Student: The target is protein ApaG. What kind of site does the binder face, and where do we start?

Tutor: The site is mostly beta strands, along with some loops and a short helical stretch.

Student: Here is the target sequence: MNSTTTQGVTVSVSTSYLSEYSSPNQEHFVFAYRIDIRNHSEYTVKLLRRHWHIYDANGVVREVEGEGVVGQQPTLEPGDAHQYVSGCNLKTGIGKMRGTYLMERVADGRTFEVEIPEFTLVVPFRLN

The starting binder is an antibody Fv: VH: EVQLVESGGGLVQPGGSLRLSCAASGFSIGDYVIHWVRQAPGKGLEWVAYIDPSDGDISYADSVKGRFTISADTSKNTAYLQMNSLRAEDTAVYYCARSDDDSSPFKLLVYWGQGTLVTVSS VL: DIQMTQSPSSLSASVGDRVTITCRASQSIYFLLAWYQQKPGKAPKLLIYSTDILLSGVPSRFSGSRSGTDFTLTISSLQPEDFATYYCQQNFSSPQTFGQGTKVEIK

Computed backbone of the complex, before any changes:
């Protein structure tokens, strides 16, 4: 599990490979990631957007940007947490992801970016 | 605000055809997988089809294969379900629904329209 | 296709009761199961996905769990607004099949 804190907001990530959801012979390797976002700051913050960079070992880089996470823009009071699960496919069994969330302080509308810790995506049979 | 509005339902005789529309607002349908799900009166939910407008990936339930065609027009921000050779068992409320995002393989049905009724009866 | 066997088909309960609904997958779907609530005349509403993740705004009295291919939705203390029909859906493979539904009625 990788974890990073930005301005009092902690993002933690864990991953798993979904072998029966994958088709290695067709270059489709599917991974799930679980994310925990905890607000340790004194401010109420709202998650507005996500921005991902997805690196595949074949050298391909993809970017994904959009509103919310899993169709939601959670608002976190001080001490609150939000968890979600999503997924990513690669054409190889090896890659990584990194990115940011755009947050808004509800009281004054100021925005800031929260770092998502970089994490690797590796099929179990390639761990060595 | 994300909204999905279905239209095109109505009464049709067996063997007939209808085209359902799913007009989207608050997002671009080119960025999300769009599903059709139906519910016969007094019955449960049945997934019908999806389209990923970004790459044209399409899937159908066995019960509608060869008779139904899903499509999308990103310039009109609208998805369609062309229903041919309709049968009595196709009588249902038809919902369109949007996935959670364009990169997820999980195709969660987060946003739903209010549905449009199709009645197939002599 | 993956069959989702949901039980019971209906149940009667009183406000304050603990309610449990089960859903069994015909094969492994990992944790990729969602729960929906549907009230008469309304579209379904997603409550829980990936077994146990609540959407924002879903009351904490709702929870999900898994044991192998058996999945459970629990309402810890039933409220008047919880009388509805509940569906599970697998999100593992196409077609993303639903269970048959469980109607929760006032006793």
């Amino acid at each position: 599990m990788n974890s990073t804190t930005t301005q009092g907001v902690t993002v933690s990530v864990s991953t798993s490979y979904l072998s029966e959801y994958s088709s290695p012979n067709q270059e489709h390797f599917v991974f799930a990631y679980r994310i925990d976002i905890r607000n340790h700051s004194e401010y109420t913050v709202k998650l507005l957007r996500r921005h991902w960079h997805i690196y595949d070992a074949n050298g391909v880089v993809r970017e994904v940007e959009g509103e919310g996470v899993v169709g939601q823009q959670p608002t976190l009071e001080p001490g609150d947490a939000h968890q979600y699960v999503s997924g990513c496919n690669l054409k190889t069994g090896i890659g990584k992801m990194r990115g940011t969330y755009l947050m808004e302080r509800v009281a004054d509308g100021r925005t800031f970016e929260v770092e998502i810790p970089e994490f690797t995506l590796v099929v179990p049979f390639r761990l060595n | 605000e994300v909204q999905l509005v279905e239209s095109g339902g109505g009464l049709v005789q067996p063997g007939g055809s209808l085209r359902l529309s799913c007009a989207a607002s608050g997002f671009s349908i080119g960025d999300y997988v769009i599903h059709w799900v139906r519910q016969a009166p007094g019955k449960g939910l049945e997934w019908v089809a999806y389209i990923d407008p970004s790459d044209g990936d399409i899937s159908y339930a066995d019960s509608v294969k060869g008779r139904f065609t899903i499509s999308a027009d990103t310039s009109k921000n609208t998805a369609y379900l062309q229903m041919n050779s309709l049968r009595a068992e196709d009588t249902a409320v038809y919902y369109c629904a949007r996935s959670d995002d364009d990169s997820s393989p999980f195709k969660l049905l987060v946003y739903w329209g209010q549905g449009t009724l199709v009645t197939v009866s002599s | 296709d993956i069959q989702m066997t949901q039980s019971p088909s209906s149940l009667s309960a009183s406000v304050g009761d603990r309610v449990t609904i089960t859903c069994r997958a015909s094969q492994s779907i990992y944790f990729l199961l969602a729960w929906y609530q549907q009230k008469p005349g309304k579209a379904p509403k997603l409550l829980i996905y990936s077994t146990d993740i609540l959407l924002s705004g879903v009351p904490s009295r709702f929870s999900g769990s898994r044991s192998g291919t058996d999945f459970t939705l629990t309402i810890s203390s039933l409220q008047p607004e919880d009388f509805a029909t509940y569906y599970c859906q697998q999100n593992f493979s196409s077609p993303q099949t639903f269970g048959q539904g469980t109607k929760v009625e006032i006793k």

Tutor: Numbering runs sequentially along each chain, and residues without a heavy-chain or light-chain label belong to the target. Every structure and effect on binding here comes from computational prediction, with no laboratory measurement behind it.

Student: Heavy-chain Pro105, in CDR-H3, rests against Tyr21 and Gly87 and hydrogen-bonds to Tyr21 through its backbone. Is P105N a predicted gain or loss for binding?

Tutor: Seemingly a loss. The asparagine keeps Gly87 but lets go of Tyr21, and new hydrogen bonds elsewhere in the loop don't compensate. A polar amide probably suits this aromatic neighbor less well than a nonpolar side chain.

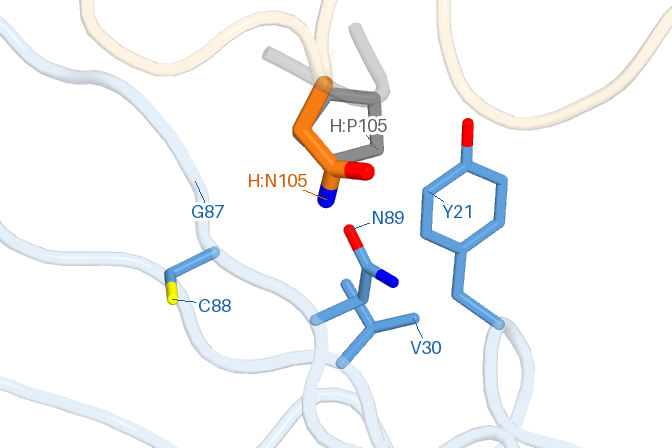
Heavy-chain P105N near Tyr21 and Gly87, with the old side chain gray, the new one orange and target residues blue. The close-ups each come from a single predicted structure, whose polar contacts are dashed; the text goes by what most predictions agree on, which may be fewer bonds.

Student: Heavy-chain Arg98 grazes Gly71, heavy-chain Ser104 grazes Ser86 and Gly87, and the backbone of light-chain Ser56 hydrogen-bonds to Gln72. Is predicted binding enhanced by heavy-chain R98Y/S104D with light-chain S56N?

Tutor: No, it is greatly diminished. The mutant has no reliable modelled placement, so there are no new contacts to read, and we can't assign the blame to any one edit.

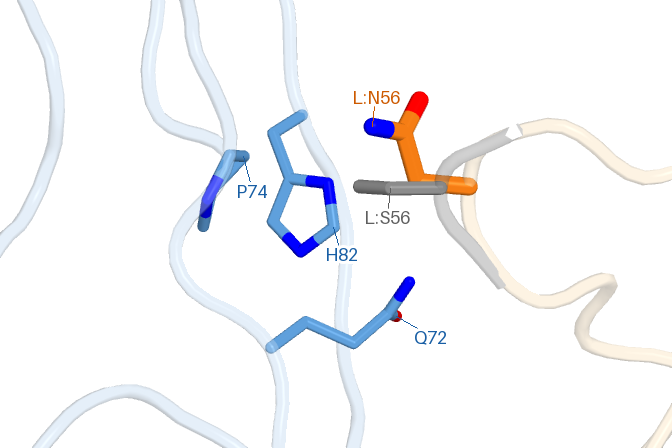
Light-chain S56N near Gln72, Pro74 and His82.

Student: Heavy-chain Asp101 lies against Arg50 and forms a salt bridge with it. Is D101W a predicted improvement over the parent sequence?

Tutor: No, it's a big step backward, and the docking becomes uncertain. Tryptophan removes the negative charge and adds a bulky ring. Either could upset this part of CDR-H3.

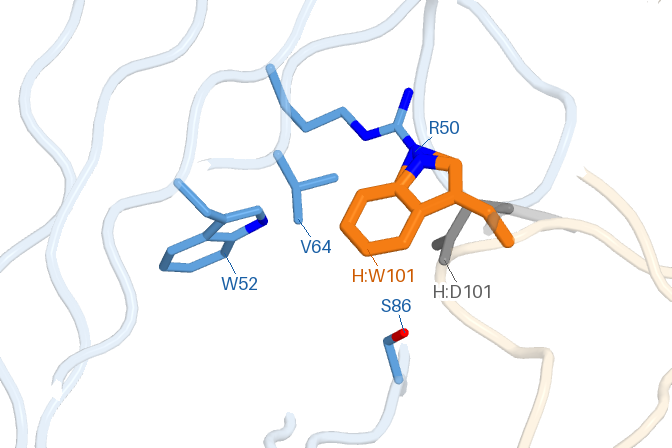
Heavy-chain D101W near Arg50, Trp52, Val64 and Ser86.

Student: Light-chain Leu55, in CDR-L2, touches Gln72. Does L55I retain less predicted affinity than the parent sequence?

Tutor: No, it retains about the same. Isoleucine still touches Gln72, with small contact shifts elsewhere, suggesting that either nonpolar shape fits. We keep the leucine.

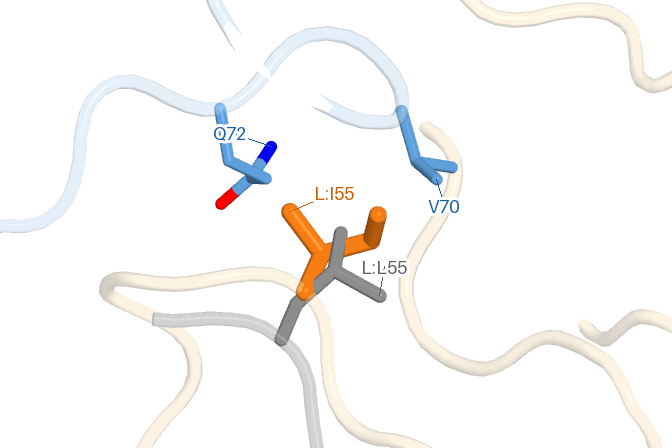
Light-chain L55I near Val70 and Gln72.

Student: Heavy-chain Ser103 touches Val64, heavy-chain Val110 touches Gly71, and light-chain Phe31 sits against Leu18, Ala32 and Val85. With heavy-chain S103Y/V110D and light-chain F31Y, does the modelled binder hold on any differently?

Tutor: Yes, it loses hold badly and finds no dependable position. A large ring, a new charge and an extra hydroxyl arrive together, so their effects can't be separated.

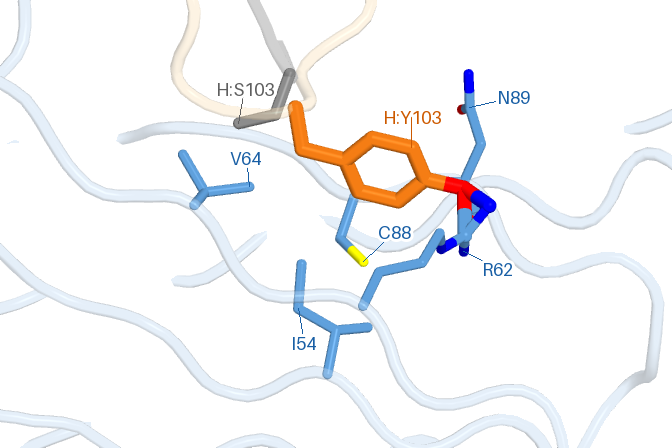
Heavy-chain S103Y near Ile54, Val64 and Cys88.

Student: Light-chain Ser28 only brushes Glu20. Light-chain Tyr49, a framework residue, lies against Val70, Tyr84 and Val85 and hydrogen-bonds to the Val85 backbone. Combining edits there with the one at light-chain Phe31, is S28K/F31Y/Y49F a stronger predicted binder?

Tutor: No, a far weaker one, with no trustworthy arrangement. Lysine near Glu20 sounds attractive, but phenylalanine gives up a hydroxyl and tyrosine brings one to a nonpolar patch. This mutant alone can't tell us which matters.

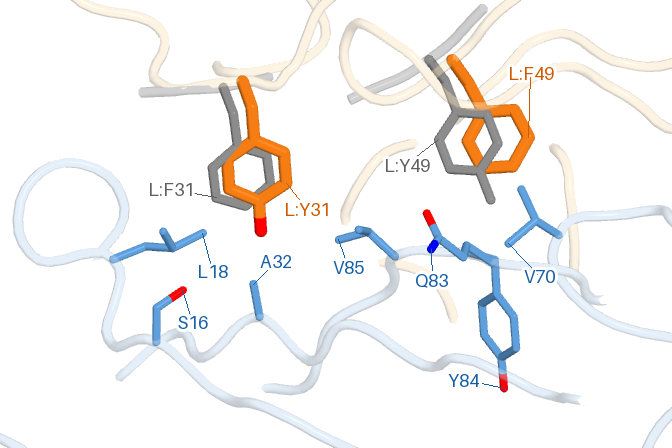
Light-chain F31Y/Y49F near Leu18, Ala32, Val70, Tyr84 and Val85.

Student: Take light-chain Tyr49 by itself, with its contacts to Val70, Tyr84 and Val85. Would you expect Y49R to be a gain or a loss?

Tutor: Seemingly a large loss, and the complex is no longer well defined. Arginine can donate hydrogen bonds, but a flexible, charged side chain is probably a poor substitute for a ring among valines.

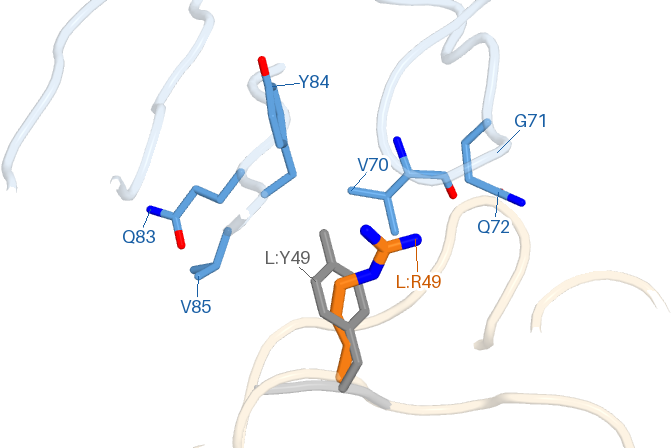
Light-chain Y49R, overlaid on the parent pose, near Val70, Tyr84 and Val85.

Student: Light-chain Y49F keeps that ring and drops the hydroxyl. Does it enhance predicted binding on its own?

Tutor: No, binding is sharply diminished in the prediction, with no settled pose. The hydroxyl therefore seems important, presumably for the bond to the Val85 backbone. This edit could account for the S28K/F31Y/Y49F result, though that doesn't clear the other two.

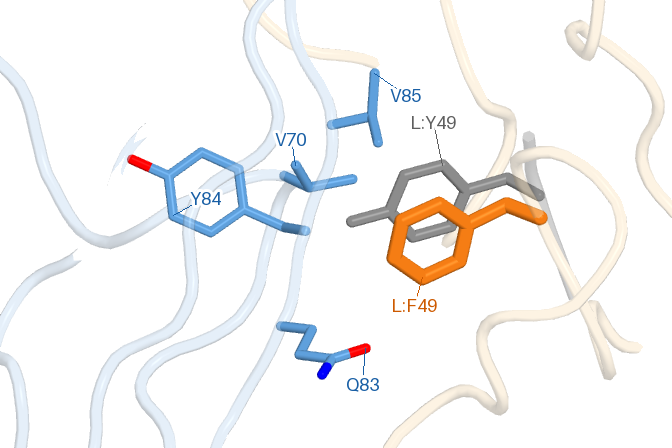
Light-chain Y49F near Val70, Gln83, Tyr84 and Val85.

Student: Heavy-chain Asp101 pairs with Arg50, heavy-chain Leu108 skims Val70, and light-chain Phe31 covers Leu18, Ala32 and Val85. Is heavy-chain D101N/L108N with light-chain F31Y a computed improvement?

Tutor: No, it's a long step backward, again without a credible placement. Losing the charge at heavy-chain 101 would fit the D101W result, but the other edits confound it. F31Y appears in several poor mutants, always in company, so its own effect is unknown.

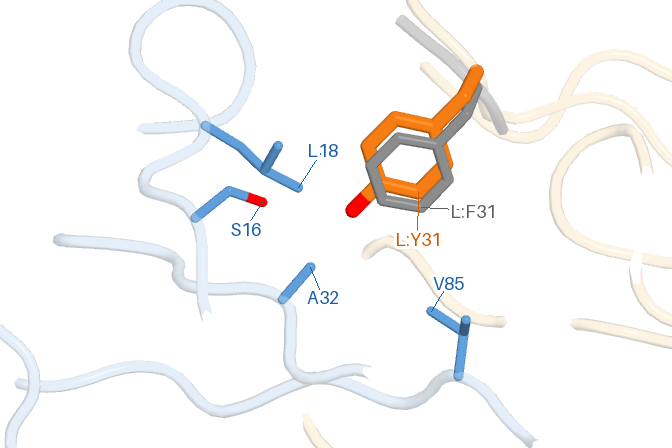
Light-chain F31Y, overlaid on the parent pose, near Leu18, Ala32 and Val85.

Student: Back to heavy-chain Pro105, against Tyr21 and Gly87. Does P105I retain less predicted affinity than the parent sequence?

Tutor: No, it holds much more, and this mutant becomes the parent sequence. Isoleucine keeps the packing and backbone bond to Tyr21 and reaches Cys88 and Asn89. Heavy-chain Asp102 also gains hydrogen bonds to Tyr33 and Trp52. Set beside the asparagine result, this suggests a spot that wants a hydrophobic side chain, which isoleucine fills better than proline.

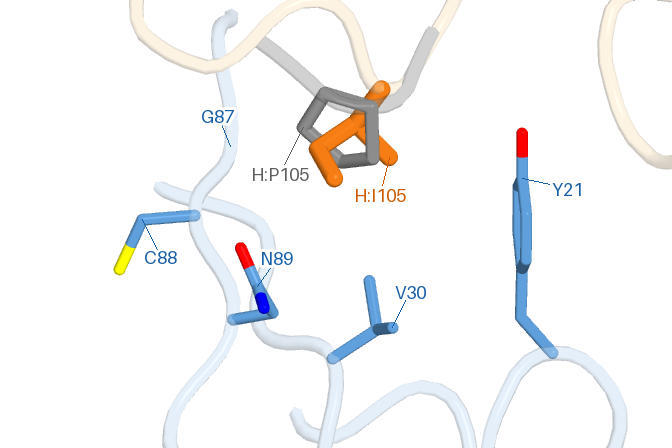
Heavy-chain P105I near Tyr21, Gly87, Cys88 and Asn89.

Student: Light-chain Tyr30, in CDR-L1, now touches Leu18 and Glu20 and hydrogen-bonds to Ser19 and the Glu20 backbone. If we swap in Y30I, does the modelled hold change?

Tutor: Yes, it holds on better, so Y30I is carried forward. Isoleucine stays against Leu18 and Glu20 but gives up the hydrogen bonds. The contacts don't explain the gain, though those bonds were perhaps worth little in competition with water.

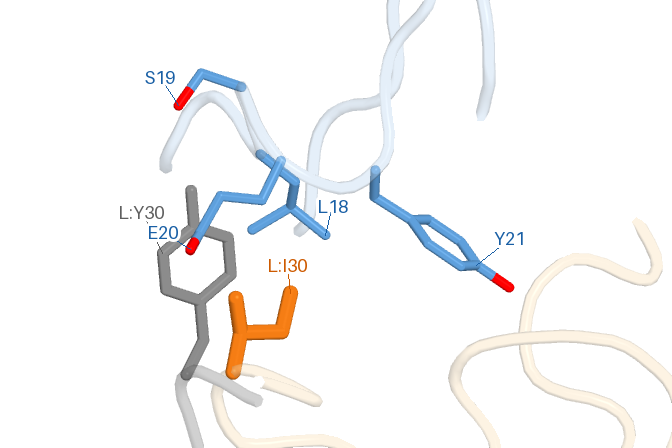
Light-chain Y30I near Leu18, Ser19, Glu20 and Tyr21.

Student: In this parent sequence, light-chain Tyr49 still meets Val70 and Val85 and bonds to the Val85 backbone. Is Y49K a stronger predicted binder?

Tutor: No, it's much weaker, and its position on the target is uncertain. With arginine and phenylalanine faring as poorly, the likely requirement is ring and hydroxyl together.

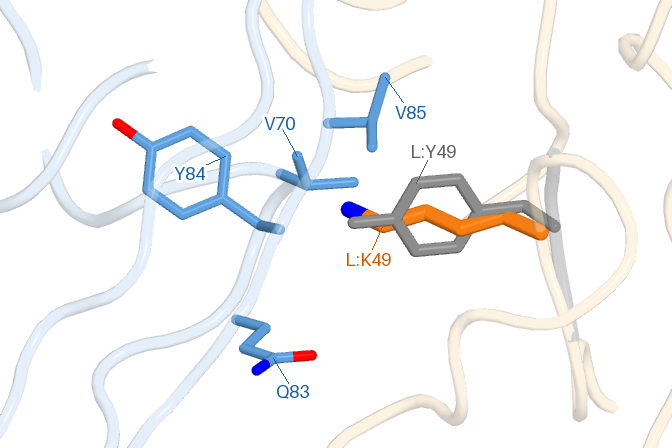
Light-chain Y49K, overlaid on the parent pose, near Val70, Tyr84 and Val85.

Student: Heavy-chain Ser103 now touches Cys88, light-chain Leu55 touches Gln72, and the backbone of light-chain Asn91 hydrogen-bonds to Tyr21. Is heavy-chain S103M with light-chain L55M/N91Y a predicted gain or loss?

Tutor: Seemingly a gain, and all three join the parent sequence. Heavy-chain Met103 nestles among Trp52, Ile54, Val64, Gly87 and Cys88. Light-chain Met55 stays on Gln72, while light-chain Tyr91 hardly reaches Tyr21. Heavy-chain Asp101 also picks up hydrogen bonds to Ser86 and the Gly87 backbone. A flexible methionine filling a hydrophobic patch is a plausible explanation, but none of these edits is isolated.

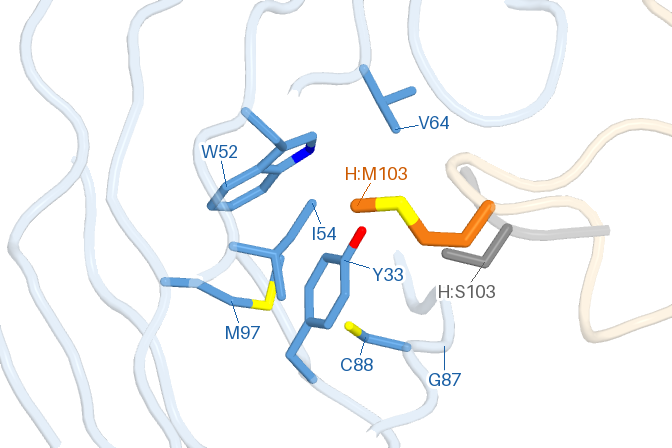
Heavy-chain S103M near Trp52, Ile54, Val64, Gly87 and Cys88.

Student: Heavy-chain Asp102 forms a salt bridge with Arg50, hydrogen-bonds to Tyr33 and Trp52, and bonds through its backbone to Arg50 and Ser86. Is predicted binding enhanced by D102S?

Tutor: No, diminished, so the aspartate stays. Serine keeps only a hydrogen bond to Arg50, and neighboring heavy-chain residues lose contacts with Gly71, Gly87 and Cys88. The carboxylate probably anchors the loop in a way that a short, neutral side chain can't.

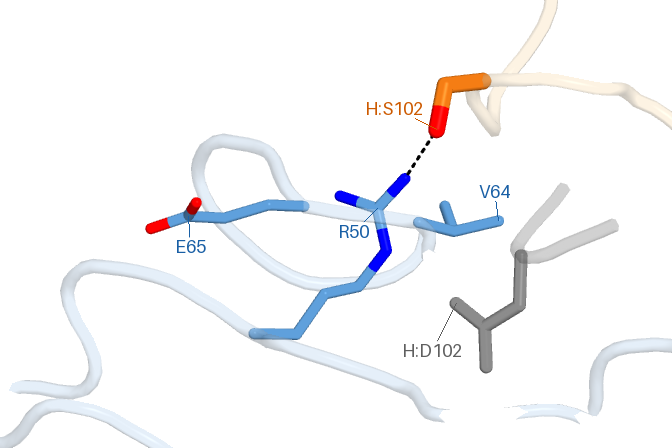
Heavy-chain D102S, with the parent binder overlaid on the new pose, near Arg50, Val64 and Glu65.

Student: Which design comes out best overall?

Tutor: The one with heavy-chain S103M/P105I and light-chain Y30I/L55M/N91Y. It is predicted to bind far better than the start, with a confidently modelled interface.

Its sequence is: VH: EVQLVESGGGLVQPGGSLRLSCAASGFSIGDYVIHWVRQAPGKGLEWVAYIDPSDGDISYADSVKGRFTISADTSKNTAYLQMNSLRAEDTAVYYCARSDDDMSIFKLLVYWGQGTLVTVSS VL: DIQMTQSPSSLSASVGDRVTITCRASQSIIFLLAWYQQKPGKAPKLLIYSTDILMSGVPSRFSGSRSGTDFTLTISSLQPEDFATYYCQQYFSSPQTFGQGTKVEIK

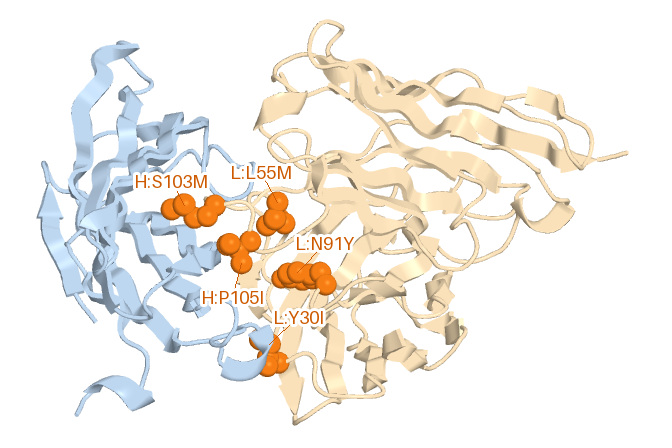
The final complex, with the target pale blue, the binder pale orange and side chains that differ from the start as orange spheres.

Student: So what does this target want from a binder?

Tutor: The predictions favor a CDR-H3 that combines acidic and hydrophobic side chains. Heavy-chain Asp102 engages Arg50, Tyr33 and Trp52, and heavy-chain Asp101 ends up bonded to Ser86 and Gly87. Heavy-chain 105 prefers isoleucine against Tyr21 and Cys88. Methionine at heavy-chain 103 fits beside Trp52, Ile54 and Val64, though its evidence is shared with other edits. Heavy-chain Phe106, never varied, covers Leu18 and Tyr21.

They also favor tyrosine at light-chain 49, with its ring against Val70 and Val85 and its bond to the Val85 backbone. Isoleucine suits light-chain 30 beside Leu18, and light-chain 55 tolerates several nonpolar shapes. They argue against replacing light-chain Tyr49, even with phenylalanine, against tryptophan at heavy-chain 101, against removing the carboxylate at heavy-chain 102, and against a polar amide at heavy-chain 105.